# Designing a minibinder around an arginine on a DNA repair protein

An arginine sits on a surface helix of our target, flanked by histidines and offering a positive charge to anything that docks there. The protein is a bacterial methylated-DNA--protein-cysteine methyltransferase, and its would-be partner is a 67-residue minibinder. Every structure and outcome here is computed, not measured.

Target sequence: MNTENKKDRRRQQTMIYINIYKSPIGDIELFSDGKALIRLQFTGQKYAANTCNTDISHPHLPVFLQTKAWLDAYFSGTNPNNPPPLSPQGTAFRLEVWRILQTIPYGTTVTYGHIARHMANLRGIESLSAQAVGGAVGHNPISIIIPCHRVVGADGSLTGYAGGTERKAWLLALEKKNPLRISRTLLF

Starting binder: MKMTKEELIKEMEKTIKEMEKRAKEIVALLAKEDPEPNAKSVVLWNLSFLESDSRRFGRLVKRALNQ

That arginine is the target's Arg117. At the start, it forms a hydrogen bond with the binder's Thr15 and a salt bridge with its Asp53. The binder's second helix supplies most contacts, running from the target's Pro105 past His114, His118 and Asn121 to Glu126. Each variant below adds substitutions to the current lead, the best design so far.

## The edges of the interface

The first variant changes the binder's arginine 22 to tryptophan and arginine 63 to glutamate. Arg22, on the first helix, only grazes the target's His114, while Arg63, on the second, forms a salt bridge with the target's Glu126.

The bottom line is poorer predicted binding. No reliable pose emerges, so there are no new contacts to inspect. Losing the salt bridge could matter, but the two substitutions cannot be separated.

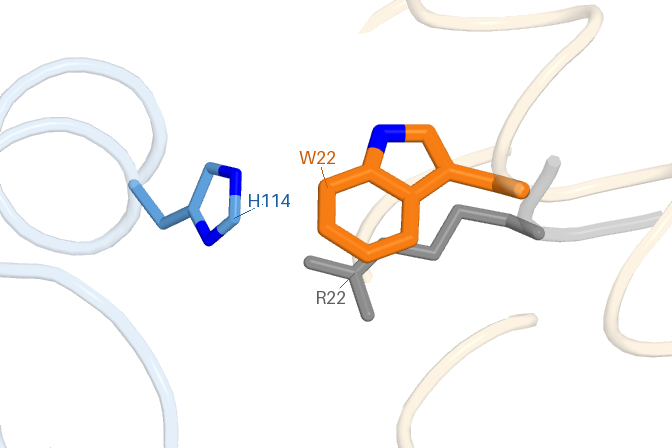
Arginine 22 to tryptophan beside His114, with the old side chain in gray, the new one in orange and target residues in blue. These views use one predicted model apiece and draw its polar contacts as dashes; the text goes by what most predictions agree on, which may be fewer bonds.

Next come methionine 1 to phenylalanine and asparagine 38 to arginine. The binder's Met1 brushes the target's Glu126, and its loop residue Asn38 hydrogen-bonds to the backbone of the target's Tyr106.

Judged against the current lead, the pair is predicted to diminish binding. Its placement is uncertain, though a long arginine might struggle to reproduce a bond made by a short amide.

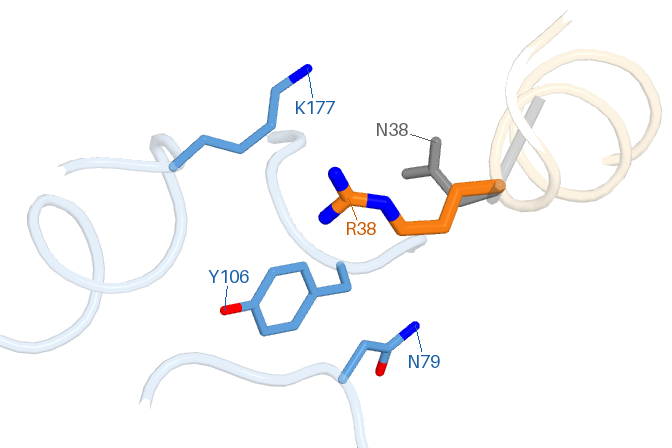
Asparagine 38 to arginine, laid onto the earlier design's pose, near the target's Asn79, Tyr106 and Lys177.

Another variant changes glutamate 36 to isoleucine and asparagine 38 to serine, both in the binder's loop. Glu36 has no lasting target contact, and Asn38 makes the backbone bond just described.

This variant may well bind far less tightly, according to the prediction, and finds no dependable pose. Serine may be too short to reach the target's Tyr106. Together with the arginine result, that hints that asparagine has the right length, although neither variant isolates it.

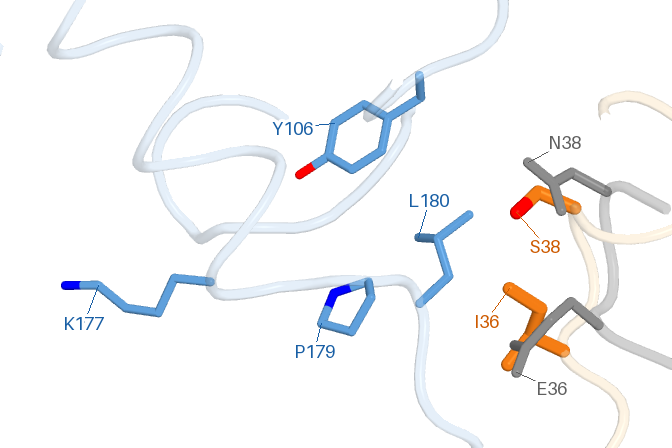
Asparagine 38 to serine and glutamate 36 to isoleucine, with the target's Tyr106, Lys177, Pro179 and Leu180.

## The face of the second helix

Now glutamate 18 goes to isoleucine, serine 52 to tyrosine and arginine 56 to tryptophan. Glu18 skims the target's His114, and Ser52 hydrogen-bonds to its His118 and Asn121. Arg56 lies against the target's Arg117 and Asn121 and bonds to the backbone of Glu126.

The upshot is much poorer predicted binding, with no settled pose. Large rings probably crowd this close polar network and disrupt its hydrogen bonds.

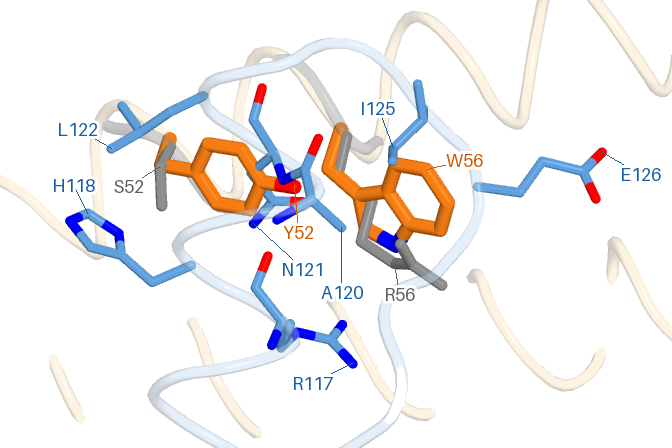
Serine 52 to tyrosine and arginine 56 to tryptophan, laid onto the earlier design's pose, with the target's Arg117, His118, Asn121 and Glu126 among the residues drawn.

The next variant pairs phenylalanine 49 to tryptophan with arginine 63 to leucine. Phe49 rests on the target's His114 and His118, and Arg63 pairs with its Glu126.

Against the current lead, computed binding is diminished. The docking is too uncertain to show whether the larger ring or the lost charge is responsible.

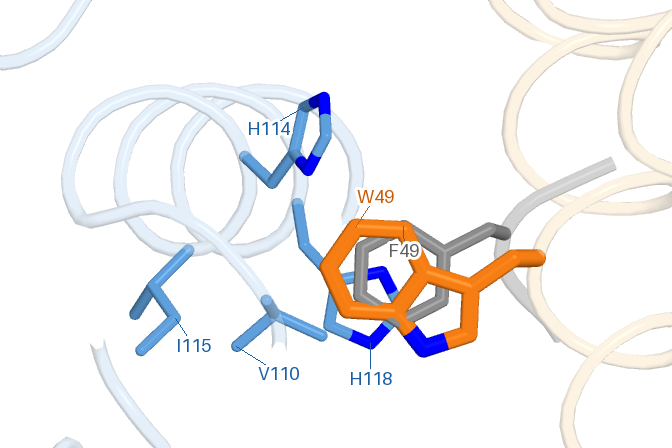
Phenylalanine 49 to tryptophan among the target's Val110, His114, Ile115 and His118.

Arginine 22 to serine then arrives with valine 42 to leucine and phenylalanine 49 to valine. Arg22 is at the fringe of the target's His114, Val42 sits against its Pro105, and Phe49 covers the two histidines.

As a whole, this variant is expected to bind far less tightly, and it has no convincing pose. One plausible cause is that a short, branched valine cannot replace a flat ring against histidines.

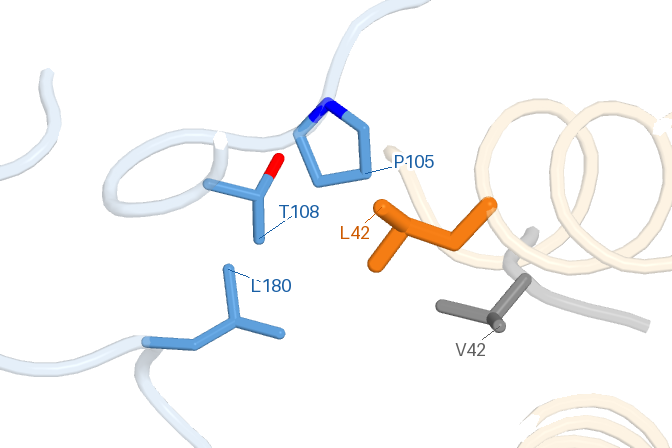
Valine 42 to leucine near the target's Pro105, Thr108 and Leu180.

Glutamate 18 to glutamine, valine 42 to tyrosine and arginine 56 to lysine follow. Glu18 lightly touches the target's His114, Val42 meets Pro105, and Arg56 reaches across Arg117 and Asn121 to the Glu126 backbone.

The net result is poorer predicted binding, without a trustworthy pose. Tyrosine may be too bulky beside the proline, and lysine offers less scope for hydrogen bonding than arginine.

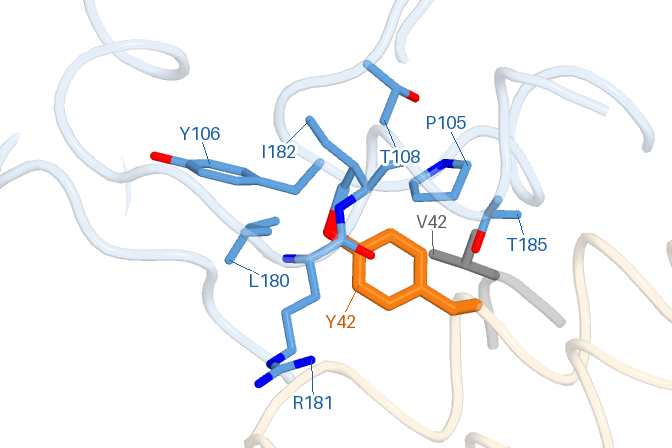
Valine 42 to tyrosine, with nearby target residues including Pro105, Tyr106, Thr108 and Leu180.

Another pair is serine 41 to alanine and phenylalanine 49 to valine. Ser41 makes only glancing contact with the target's Pro105, while Phe49 lies on the histidines.

Compared with the current lead, modelled binding is greatly diminished and the pose is unresolved. Both variants carrying Val49 fall a long way, which casts suspicion on the missing ring. The starting design remains the lead.

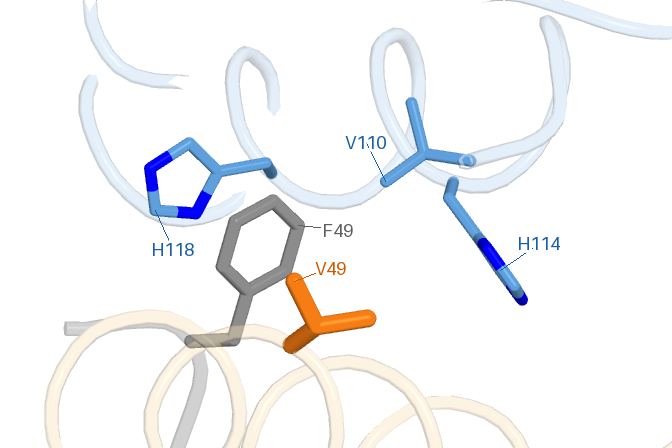
Phenylalanine 49 to valine beside the target's Val110, His114 and His118.

## Around Arg117 and the histidines

The next variant changes glutamate 11 to aspartate, alanine 28 to glutamate and arginine 63 to glutamate. On the first helix, Glu11 hardly meets the target's Arg117 and Ala28 makes no steady contact. Arg63 has its salt bridge to Glu126.

This variant may well bind more tightly, the prediction says, and it becomes the current lead with all three substitutions. Asp11 forms a salt bridge with the target's Arg117, while neither Glu28 nor Glu63 holds a contact. The binder's Arg56 gains a hydrogen bond to Asn121, and its Lys14 comes close to the like charge of Arg117.

The shorter acid may present its charge better, though it cannot take sole credit. The salt bridge at position 63 appears dispensable in this setting.

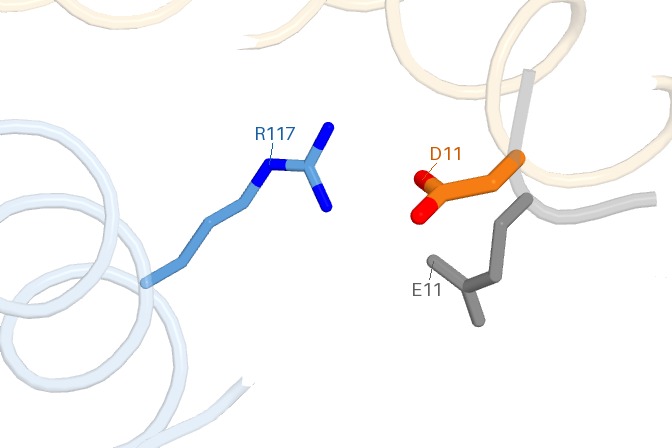
Glutamate 11 to aspartate beside the target's Arg117.

On this new lead, glutamate 18 goes to aspartate and phenylalanine 49 to tyrosine. Glu18 is just within reach of the target's His114, and Phe49 contacts both His114 and His118.

The bottom line is far poorer predicted binding. With no reliable pose, the contacts cannot tell us whether the shortened acid, the added hydroxyl or their combination is at fault.

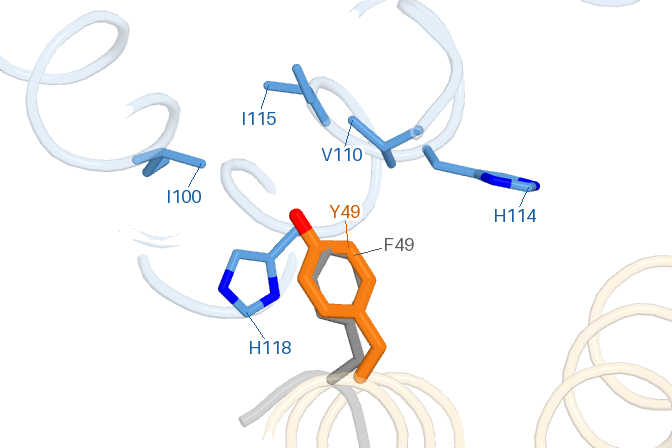
Phenylalanine 49 to tyrosine among the target's Ile100, Val110, His114, Ile115 and His118.

Next are tryptophan 45 to phenylalanine, phenylalanine 49 to tryptophan and arginine 56 to lysine. Trp45 spreads over the target's Ile100, Thr103, Ile104, Pro105 and Val110. Phe49 meets the histidines, and Arg56 bonds to Asn121 and the Glu126 backbone.

Judged against the current lead, predicted binding drops sharply. Phe45 no longer reaches Ile100, and Lys56 loses the arginine's hydrogen bonds. The binder also loses Asp11's salt bridge, Ser52's packing on Asn121 and Arg59's on Gly124. Trp49 adds contact with Val110 and Ile115, and Glu18 settles against Arg117, but that extra packing apparently cannot offset the losses.

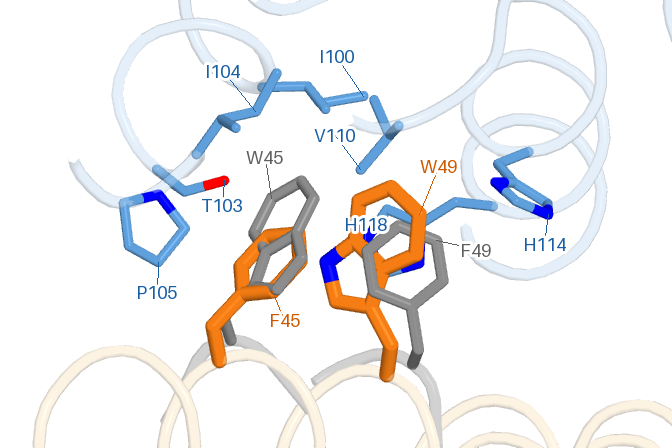
Tryptophan 45 to phenylalanine and phenylalanine 49 to tryptophan, with target residues including Ile100, Pro105, Val110, His114 and His118.

Phenylalanine 49 to glutamine now joins arginine 59 to tyrosine. Phe49 lies on the histidines, while Arg59 rests against the target's Gly124 and bonds to the backbone of Ile125.

This variant is expected to bind much less tightly, and its placement is unclear. It gives up both an aromatic surface and a flexible hydrogen-bond donor, and either could matter.

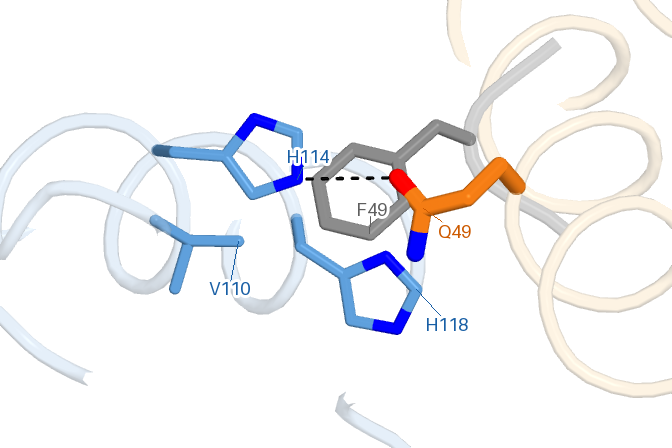
Phenylalanine 49 to glutamine near the target's Val110, His114 and His118.

Then come glutamate 36 to lysine and phenylalanine 49 to methionine. Glu36 has no steady partner on the target, whereas Phe49 has the histidine pair.

The result is much poorer computed binding, again without a firm pose. Methionine is hydrophobic but has no flat face, so greasiness alone may not suffice here. The charge reversal in the loop could also contribute.

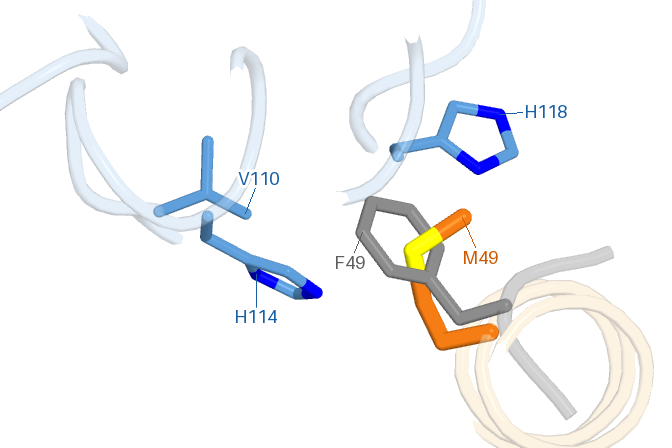
Phenylalanine 49 to methionine near the target's Val110, His114 and His118.

The following variant combines arginine 22 to tryptophan with phenylalanine 49 to tyrosine. Arg22 grazes the target's His114, which Phe49 touches along with His118.

Against the current lead, the pair confers improved predicted binding, and both substitutions carry forward. Trp22 now lies against His114 and Tyr49 against His118. The binder's Glu18 gains a hydrogen bond to His114, and its Trp45 adds contact with Thr108.

Giving each histidine its own aromatic partner may explain the gain. Both substitutions appeared earlier in variants that fared worse, so their value seems to depend on context. The earlier Tyr49 variant also shortened Glu18, perhaps putting that hydrogen bond out of reach.

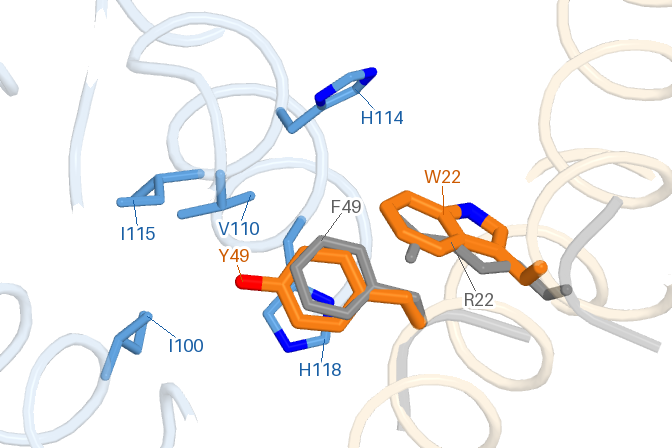
Phenylalanine 49 to tyrosine and arginine 22 to tryptophan, with the target's Ile100, Val110, His114, Ile115 and His118.

## Toward the Glu126 loop

Methionine 3 to serine and proline 35 to methionine both fall outside the binder's helices. Met3 leans on the target's Glu126, and Pro35 has no lasting contact.

By the prediction, this variant may well bind less tightly. Ser3 hydrogen-bonds to Glu126, and Met35 finds no steady partner. An exposed hydrogen bond may be worth less than the packing it replaces, or removing proline may loosen the binder's loop.

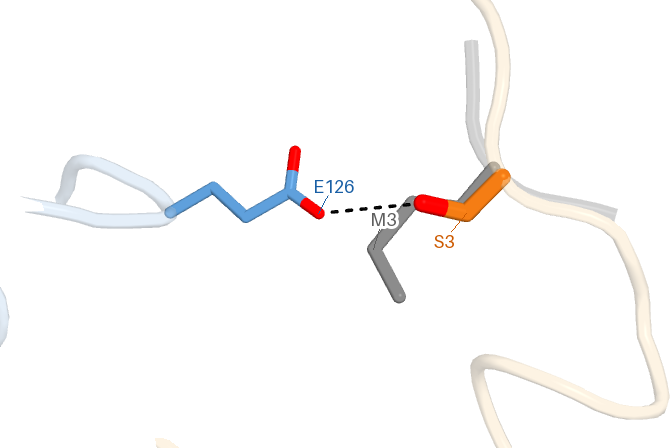
Methionine 3 to serine beside the target's Glu126.

Arginine 55 to methionine comes with arginine 59 to methionine. Arg55 brushes the target's Leu122, while Arg59 now bonds to the backbone of Asn121 and rests on Gly124.

The bottom line is poorer predicted binding. Met55 only skims Asn121, and Met59 only skims Gly124 and Ile125. Methionine's side chain cannot donate a hydrogen bond, which probably makes it a poor match for this exposed backbone.

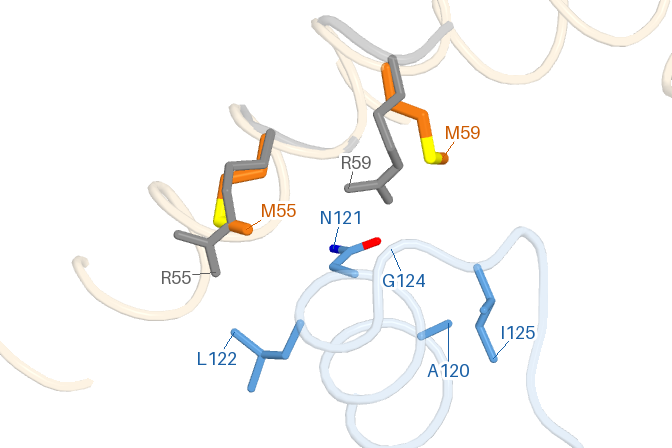
Arginine 59 to methionine and arginine 55 to methionine, with the target's Ala120, Asn121, Leu122, Gly124 and Ile125.

## What this target wants

The best design carries Asp11, Trp22, Glu28, Tyr49 and Glu63. Its modelled interface is confident, and its predicted binding is far better than the starting design's.

Final binder: MKMTKEELIKDMEKTIKEMEKWAKEIVELLAKEDPEPNAKSVVLWNLSYLESDSRRFGRLVKEALNQ

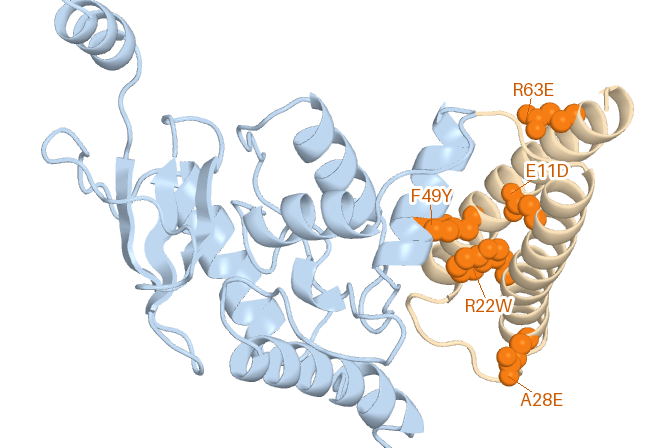
The final complex, with the target in pale blue, the binder in pale orange and side chains that differ from the start as orange spheres.

Since substitutions always came in groups, the preferences at individual positions are inferences. The predictions favor surrounding the target's Arg117 with acids at binder positions 11 and 53 and a hydroxyl at 15. They favor aromatic partners for the histidines, with Trp22 on His114 and Tyr49 on His118, supported by a hydrogen bond from Glu18.

Around the target's Pro105, the favored binder keeps a broad tryptophan at 45, a compact valine at 42 and an asparagine at 38 for the Tyr106 backbone. From Asn121 to Glu126, it uses a small serine at 52 and arginines at 56 and 59 for hydrogen bonds, with Met3 packing at the edge.

The predictions argue against a nonaromatic residue or tryptophan at 49, bulk at 42 or 52, and giving up the hydrogen bonds made by positions 38, 56 and 59.